# Side-chain replacements in a minibinder against a TauD/TfdA-like protein

The target was a TauD/TfdA-like domain-containing protein from Dikarya.

Target sequence: MPSADPIPATVHSTIVGGHEKARRQSTKPLVYSGSLDSFKQNDFTPSIGREIPGLQIEKILTSPDADRLIRDLAITVSERGVVFLRNQDVSVHPLIALGQRLSTLTGSPSSSGLHIHPITEAGSDLGDQISVINSVKQKKGAAPAIDPLTKPSKFSSNGWHADITFEPVPSDYAILKIHTLPDSGGDTLWASGYEIYNRLSPATAKYLEGLTAIHDGNFFNPIAQRLGHPLRTEPRGSELNQGSNLQAVHPVIRTNPVTGWKSVFVNKAFTKRIVELTKDESDVILGYLFNLVALNHDNQVRFKWSKNDVAIWDNRSNWHTATYDHNEVRIGDRVVSLGDAPYLDSASVGRKEGLERREKRNGKEEKELVIREKQETPTAELK

Starting binder sequence: MSDEEIREELREFFDDTDNSDEPFNFYNFMMSTFQFFMMNDVDEGSPKFEDFLDESDDFIERRR

In silico complex, binder last:
């Protein structure tokens, strides 16, 4: 008879995946230090999304306590998936600086910098590390090519993705500031990979752990070639992110190195095949995982932008999608930082278990502090 | 999606780009292409993808 007892927490970890040159030395989760506690923070949902309306990027970048504030912000982003900051009237320079520091202060390999997208043109006025997100402006009488309200055969759920997963070293953090907005519409949604992992049965989670998938962005190549604009083949923020073959193999389940939590890491835009499965098996499994992202509304947060709002998200453990419900001008600036080559640490756990373990540790430490305080208090007064 | 339906979607995509008041911007065109592929389930190597490439050849000739 198999034992019903839980397996002890002392089982040695095994790392699956993760190119050695793009992997951090320590796999210990980071610990929030409390530096953001003076800010009001509002959770949008129990599992995903938080706003910090009083936080100003330029103030924290120039603070004497900048390192601690930025590190805690990054930890908060990784735990909450996405953090929203209101009314950031800043140029692109502070966004670039913040992107670099979110990654470096959370222990990303020194070889990982800010991403330069393969389609980035040389000599951009804003530099190679800013992506301008610009909706196609509406022409008189023209309908957008992707208008689900007038062409109901399209599903807006097709837009769920994570950025740049075709790179061997994909993103850890992304920052988007929207400064030009339509009168209505243009919301963005995020979904939590931690919650998707927690919704798998233990049998399905165990099955998926150790599987890998191909992420592919090579569709850019023939179009860029036709336009006479070669893709950037020089390193794109990591020495591993180079060349014209925009393909990488990543674990289906990965460990987020900041939280230590397991997350599902596939997306419809770039994930083409689970390597270890037949095509038919892969299509069924990926289809199921994509549905877990798109169909679980209580695992999503929808954000209505105001001018100069900033969203910062952890691209390792979250998907996002635009909405396609307007035909007006919408403009923003995006910075993407690079993290680790994705890996799975077999000793890591899902977020639910991770939070339960943290709660038990905090309760134990609180009891020990109370015991020490009683031992230091004179007991003669009790008689 | 029928062959006629995909060709109409492609015509609308390239007509929007052709008729834009803004100067051509390579980055924005490629990101619009990525968005178009996501929303229309266009896989690399599929008939839809090949039709896109054929229409892009016509688009490029018009801009020369």
């Amino acid at each position: 008879m198999p034992s019903a007892d839980p397996i002890p927490a002392t089982v040695h970890s095994t790392i699956v995946g993760g190119h050695e040159k793009a992997r951090r030395q320590s796999t210990k989760p980071l610990v929030y230090s409390g530096s953001l506690d003076s800010f009001k923070q509002n959770d949008f949902t129990p599992s995903i999304g938080r706003e910090i309306p009083g936080l100003q990027i330029e103030k924290i970048l120039t603070s004497p306590d900048a390192d601690r504030l930025i590190r805690d912000l990054a930890i908060t982003v990784s735990e909450r998936g996405v953090v929203f900051l209101r009314n950031q009237d800043v140029s692109v320079h502070p966004l670039i600086a913040l992107g670099q520091r979110l990654s470096t202060l959370t222990g990303s390999p020194s070889s990982s910098g800010l991403h330069i997208h393969p389609i980035t043109e040389a000599g951009s006025d804003l530099g190679d590390q800013i992506s301008v997100i610009n909706s196609v402006k509406q022409k008189k009488g023209a309908a957008p090519a992707i208008d689900p309200l007038t062409k109901p055969s399209k599903f807006s759920s097709n837009g769920w993705h994570a950025d740049i997963t075709f790179e061997p070293v994909p993103s850890d953090y992304a920052i988007l500031k929207i400064h030009t907005l339509p009168d209505s519409g243009g919301d963005t949604l995020w979904a939590s990979g931690y919650e998707i992992y927690n919704r798998l049965s233990p049998a399905t989670a165990k099955y998926l752990e150790g599987l890998t998938a191909i992420h592919d962005g090579n569709f850019f190549n023939p179009i860029a070639q036709r336009l006479g604009h070669p893709l950037r083949t020089e390193p794109r923020g990591s020495e591993l992110n180079q060349g014209s073959n925009l393909q990488a193999v990543h674990p289906v389940i990965r460990t987020n190195p900041v939280t230590g939590w397991k997350s599902v890491f596939v997306n419809k835009a770039f994930t083409k095949r689970i390597v270890e499965l037949t095509k038919d098996e892969s299509d069924v499994i990926l289809g199921y995982l994509f549905n877990l992202v798109a169909l679980n509304h209580d695992n999503q947060v929808r954000f209505k932008w105001s001018k100069n709002d900033v969203a910062i998200w952890d691209n390792r453990s979250n998907w996002h999608t635009a909405t396609y419900d307007h035909n007006e001008v919408r403009i923003g600036d995006r910075v993407v930082s690079l993290g680790d080559a994705p890996y799975l640490d077999s000793a890591s756990v899902g977020r639910k278990e991770g939070l339960e373990r943290r709660e038990k540790r905090n309760g134990k430490e609180e009891k020990e502090l109370v015991i020490r305080e009683k031992q230091e208090t004179p007991t003669a007064e009790l008689k | 999606m029928s062959d006629e339906e995909i060709r109409e979607e492609l015509r609308e995509f390239f007509d929007d780009t052709d008729n834009s008041d803004e100067p051509f911007n390579f980055y924005n065109f490629m990101m619009s292409t990525f968005q178009f592929f996501m929303m229309n389930d266009v896989d690399e190597g599929s008939p839809k993808f090949e039709d896109f490439l054929d229409e892009s050849d016509d688009f490029i000739e018009r801009r020369r």

Nothing was measured in the laboratory: all structures and effects on binding are computed predictions.

## Helix 3 and the target's Arg226

The first variant combined Leu53→Glu and Ile60→Met in the binder's helix 3, and was predicted to impair binding severely. In the starting design, both residues rested against the target's Arg226, and Ile60 also reached Leu227. The variant could not be placed reliably on the target, so its contacts were unknown. Glutamate might in principle pair with arginine, but it offers less nonpolar surface than leucine, while methionine is more flexible than isoleucine. Either change could have been responsible, and both were dropped.

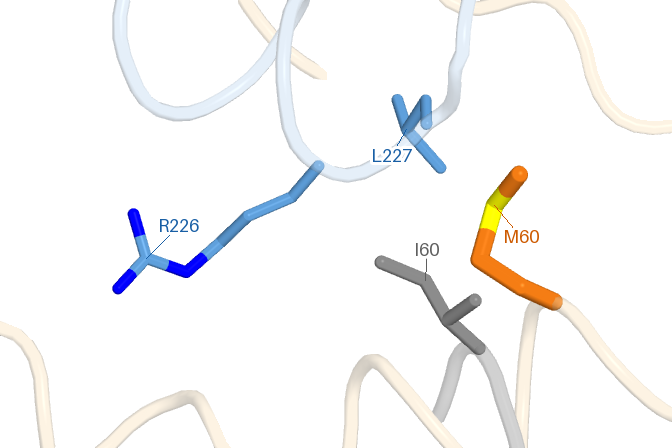
Ile60→Met, overlaid on the starting design's pose beside the target's Arg226 and Leu227, with the old side chain gray, the new one orange and target residues blue. Only one of the repeated predictions is pictured each time, with dashes for its possible hydrogen bonds; the text follows the consensus of the predictions, so the two can differ.

For Ser56→Thr, in the same helix, the predicted effect was positive. Serine had only grazed the target's Arg226, whereas threonine settled against it. Threonine keeps the hydroxyl and adds a methyl group, which probably supplied a little more surface to meet the long arginine side chain. This variant became the best design so far.

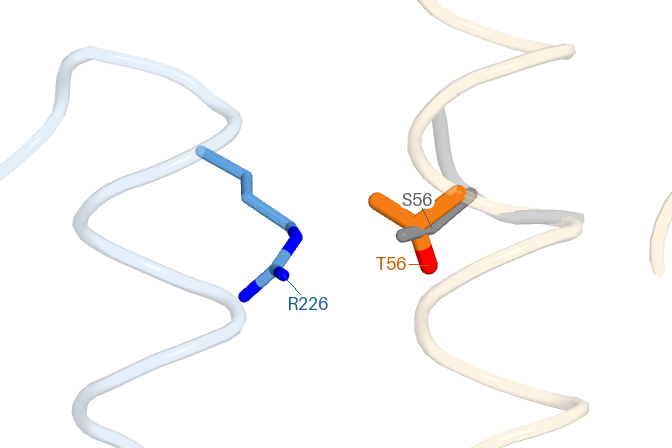
Ser56→Thr with the target's Arg226.

## Helix 2 and the loop before it

Phe24→Leu in the loop, together with Met39→Val in helix 2, was predicted to impair binding relative to the Thr56 design. Phe24 had lain against the target's Leu227, which the smaller leucine scarcely reached. Val39 preserved methionine's contact with the target's Tyr324 and its backbone hydrogen bond to Asn158, and added a contact with Ile146.

Elsewhere, the binder's Asn28 met the target's Lys137, but Asp41 lost its hydrogen bond to the target's Asn158, and Glu44 lost contact with Asn218. These losses and the thinner cover over Leu227 may have outweighed the gains, although the two replacements could not be judged separately. Neither was kept.

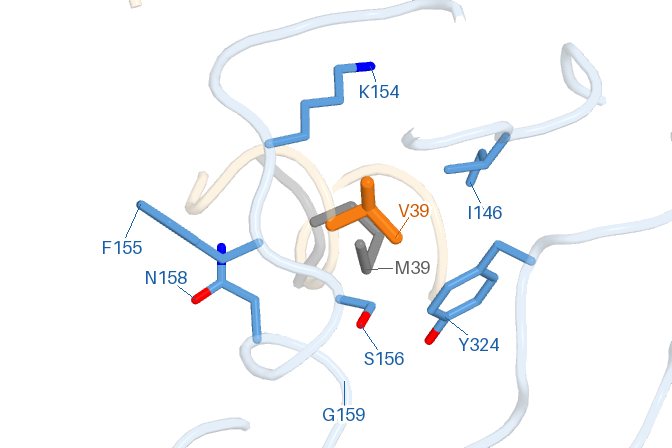
Met39→Val among target residues including Ile146, Asn158 and Tyr324.

The predicted effect of Ser32→Tyr, in helix 2, was negative. Serine had made only a glancing contact with the target's Lys137, and tyrosine made a similarly faint one with Val136. The binder's Met39 gained contacts with the target's Ser156 and Asn158, while Leu53 lost one with Pro222. The large ring apparently found no surface to settle on, though the contacts did not clearly explain the decline. Ser32 was retained.

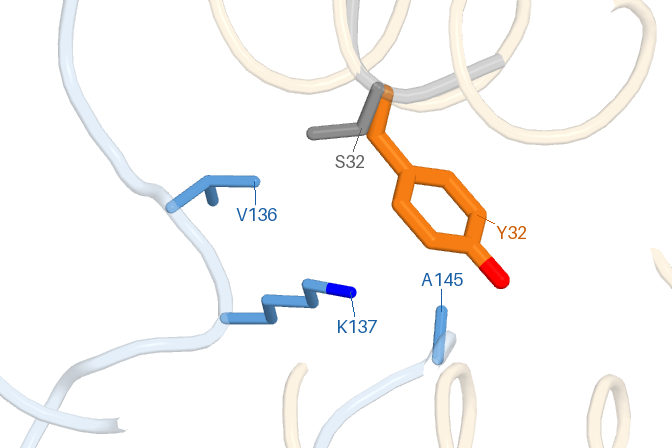
Ser32→Tyr near the target's Val136, Lys137 and Ala145.

A variant carrying Glu5→Tyr in helix 1 and Phe29→Trp in helix 2 was predicted to impair binding. Tyr5 maintained glutamate's contact with the target's Pro152 and added a hydrogen bond to Lys154. Trp29 stayed against the target's Leu227, as phenylalanine had, and extended to Ile223. Since both positions gained interactions, the contacts did not account for the result. Removing a negative charge near lysine or accommodating a bulkier ring may have carried a cost. The pair was discarded.

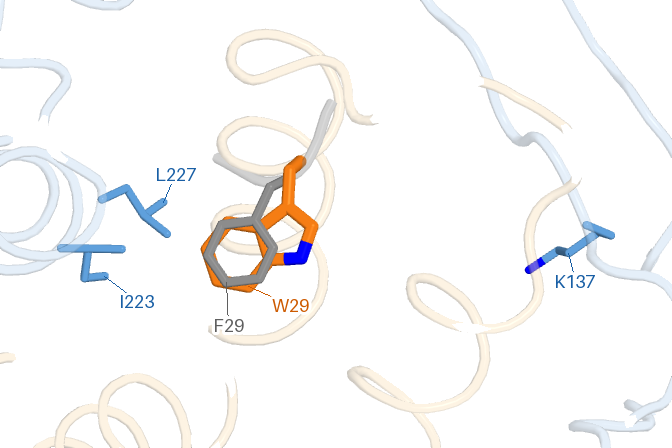
Phe29→Trp with the target's Lys137, Ile223 and Leu227.

Phe24→His, made alone, had a negative predicted effect. The loop residue exchanged its contact with the target's Leu227 for one with Lys137, and the binder's Met39 again picked up the target's Ser156 and Asn158. Histidine is smaller and more polar than phenylalanine, making it a less natural partner for leucine. Both replacements tried at position 24 weakened or removed the Leu227 contact, suggesting that the phenyl ring was valuable for covering that residue. Phe24 stayed.

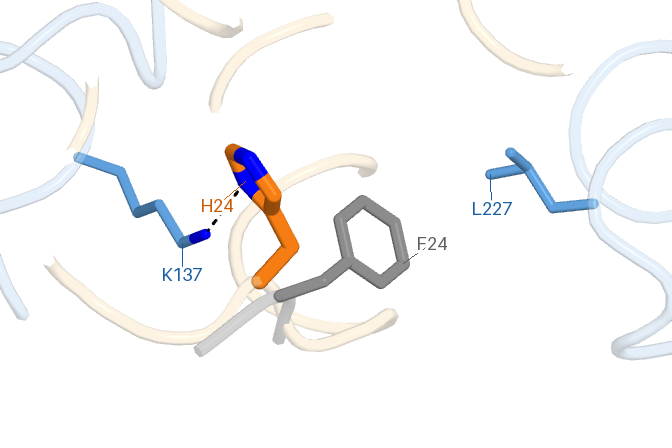
Phe24→His with the target's Lys137 and Leu227.

With Phe26→Gln and Met31→Leu, both in helix 2, the predicted effect was strongly negative. Phe26 had bridged the target's Ile119, Glu121, Ala224, Leu227 and His229. Glutamine held on to only Leu227 and His229, forming a hydrogen bond with the latter. Met31 had also leaned on Ile119, but the shorter leucine merely brushed it.

The binder's Met30 gained contact with the target's Leu227, and Met39 with Ser156 and Gly159. However, the binder's Glu9 lost its salt bridge to the target's Lys154, Phe34 parted from His161, and Gln35 from Tyr324. The replacements probably loosened the hydrophobic packing around Ile119 by more than a hydrogen bond could repay. Their individual shares were unresolved, and neither was adopted.

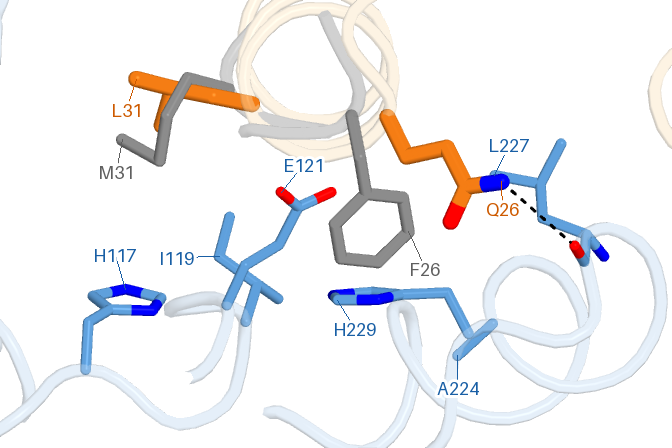
Phe26→Gln and Met31→Leu beside target residues including Ile119, Glu121, Ala224, Leu227 and His229.

## Positions across the three helices

Thr17→Val in helix 1 and Ile60→Val in helix 3 were together predicted to improve binding. Thr17 had skimmed the target's Lys137, and Val17 made no persistent contact with the target. Val60 remained against the target's Leu227 but gave up isoleucine's contact with Arg226. The contacts therefore offered no explanation for the gain. Both replacements preserve a β-branched shape and may have subtly altered the binder's own packing, but neither could be credited alone. They joined Thr56 in the best design so far.

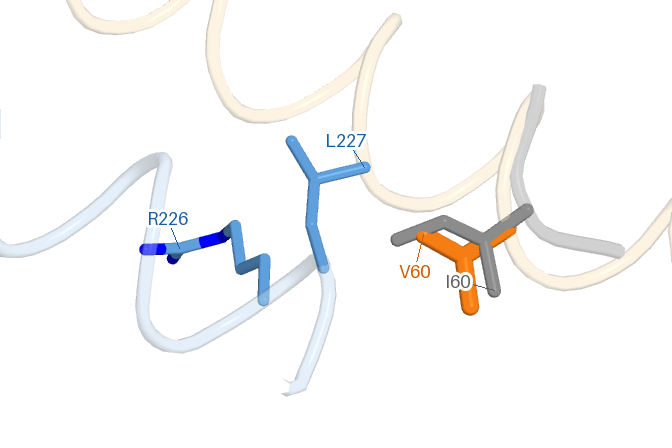
Ile60→Val with the target's Arg226 and Leu227.

Against this updated design, Phe29→Leu and Met38→Ser in helix 2 were predicted to impair binding greatly. Leu29 still met the target's Leu227, although the binder's Phe24 no longer did. Met38 had fitted against the target's Gly159, His161 and Ala269; serine lost these contacts and only just reached Asn158. A short polar side chain would probably leave the space occupied by methionine unfilled. That was a plausible cause, but the weaker cover over Leu227 could also have contributed. Both original residues were retained.

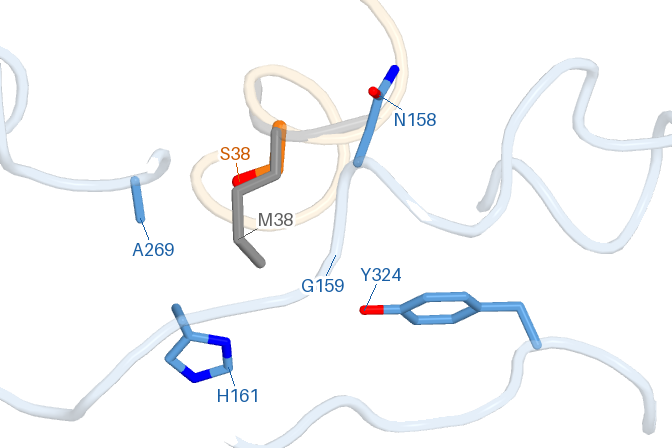
Met38→Ser among target residues including Asn158, Gly159, His161 and Ala269.

## Helix 1 and the loop after it

The loop replacements Ser20→Met and Glu22→Lys had a negative predicted effect. Ser20 had sat against the target's Lys139, whereas methionine met Gln138 instead. Glu22 had been marginally in contact with the target's Lys137 and Lys140, and Lys22 found no lasting partner on the target. Reversing a charge beside this lysine-rich loop may have turned attraction into repulsion, though the reversal was not tested alone. The variant was set aside.

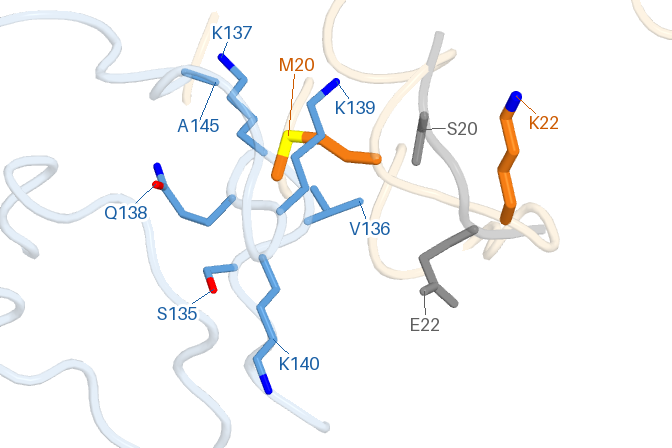
Ser20→Met and Glu22→Lys alongside target residues including Lys137, Gln138, Lys139 and Lys140.

Glu8→Gln in helix 1, paired with Asp21→Pro in the loop, left predicted binding essentially unchanged. Neither residue at position 8 engaged the target consistently. Asp21 had lightly touched the target's Lys139 and Lys140, while proline rested more firmly against Lys139. This closer contact may have offset the loss of negative charge, or both positions may have mattered little. The replacements were not carried forward.

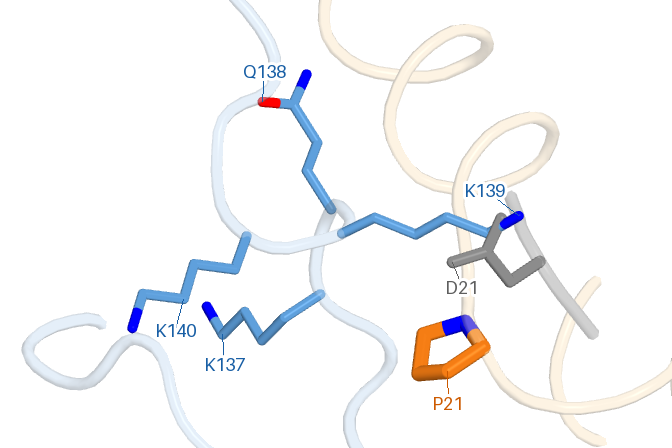
Asp21→Pro next to the target's Lys137, Gln138, Lys139 and Lys140.

For Glu12→Tyr in helix 1 and Asn28→His in helix 2, the predicted effect was neutral. Glu12 had hardly reached the target's Lys151, but tyrosine lay against both Lys151 and Ala143. Asn28 had been in faint contact with the target's Val132 and Asn134; histidine pressed against Asn134 and hydrogen-bonded to its backbone. The binder's Glu5 also gained a salt bridge to the target's Lys154. Such peripheral interactions may have done little more than replace interactions with water. The best design so far was unchanged.

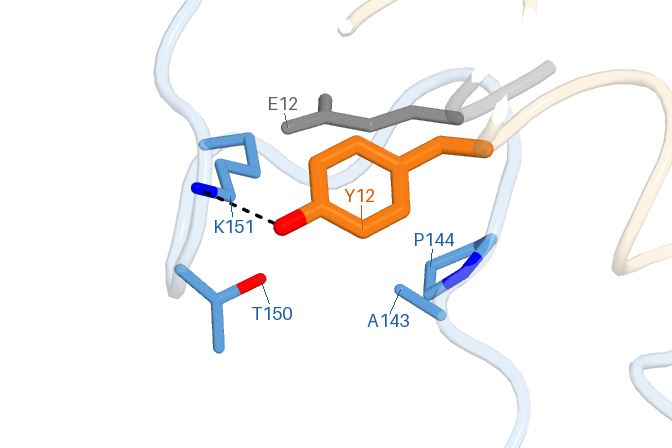
Glu12→Tyr near the target's Ala143, Pro144, Thr150 and Lys151.

Glu12→Gln alone was predicted neither to improve nor to impair binding appreciably. The faint contact with the target's Lys151 gave way to a firmer one with Ile146. Together with the tyrosine variant, this suggested that position 12 tolerated different side chains and did not depend on its charge. Glu12 was kept.

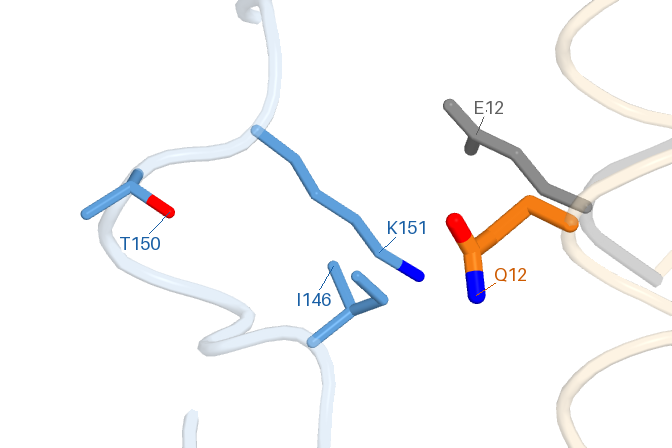
Glu12→Gln with the target's Ile146, Thr150 and Lys151.

## The complete interface

The best design overall carried Thr17→Val, Ser56→Thr and Ile60→Val. It was predicted to bind far better than the starting design, and its interface was modelled with confidence.

Final binder sequence: MSDEEIREELREFFDDVDNSDEPFNFYNFMMSTFQFFMMNDVDEGSPKFEDFLDETDDFVERRR

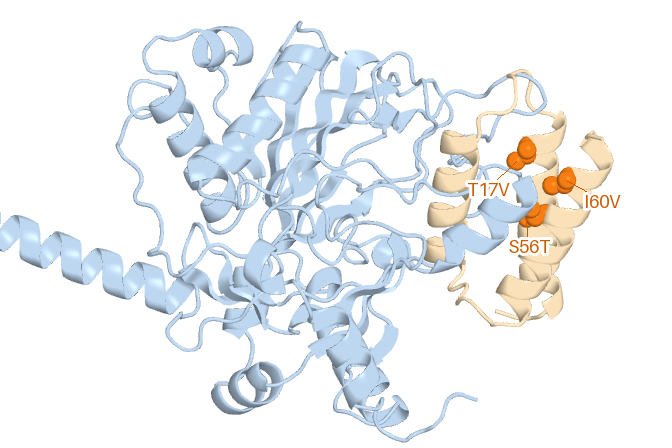
The whole final complex, with the target pale blue, the binder pale orange and side chains that differ from the start as orange spheres.

The predictions favor keeping large hydrophobic side chains along the binder's helix 2. Phe26, Tyr27, Met30 and Met31 gathered around the target's Ile119, while Phe34 and Phe37 met Phe219, and Met38 lay against Gly159, His161 and Ala269. The target's Leu227 was covered by the binder's Phe24, Phe26 and Phe29, along with Thr56, Phe59 and Val60 from helix 3, where the predictions favor compact, branched residues at 56 and 60.

Polar contacts bordered this core, joining the binder's Tyr27 to the target's Ser131, Asp41 to Asn158 and Lys268, and Asp57 to Arg226. Those binder residues, like Met30, Phe34 and Phe37, were never replaced, so their importance is inferred from the structure. The clearest lessons came from single replacements: the predictions favor threonine over serine at 56, and disfavor histidine at 24 and tyrosine at 32. Paired replacements also argue against small or polar substitutes at 26 and 38, a positive charge near the target's Lys137 to Lys140, and relying on extra peripheral contacts to improve predicted binding.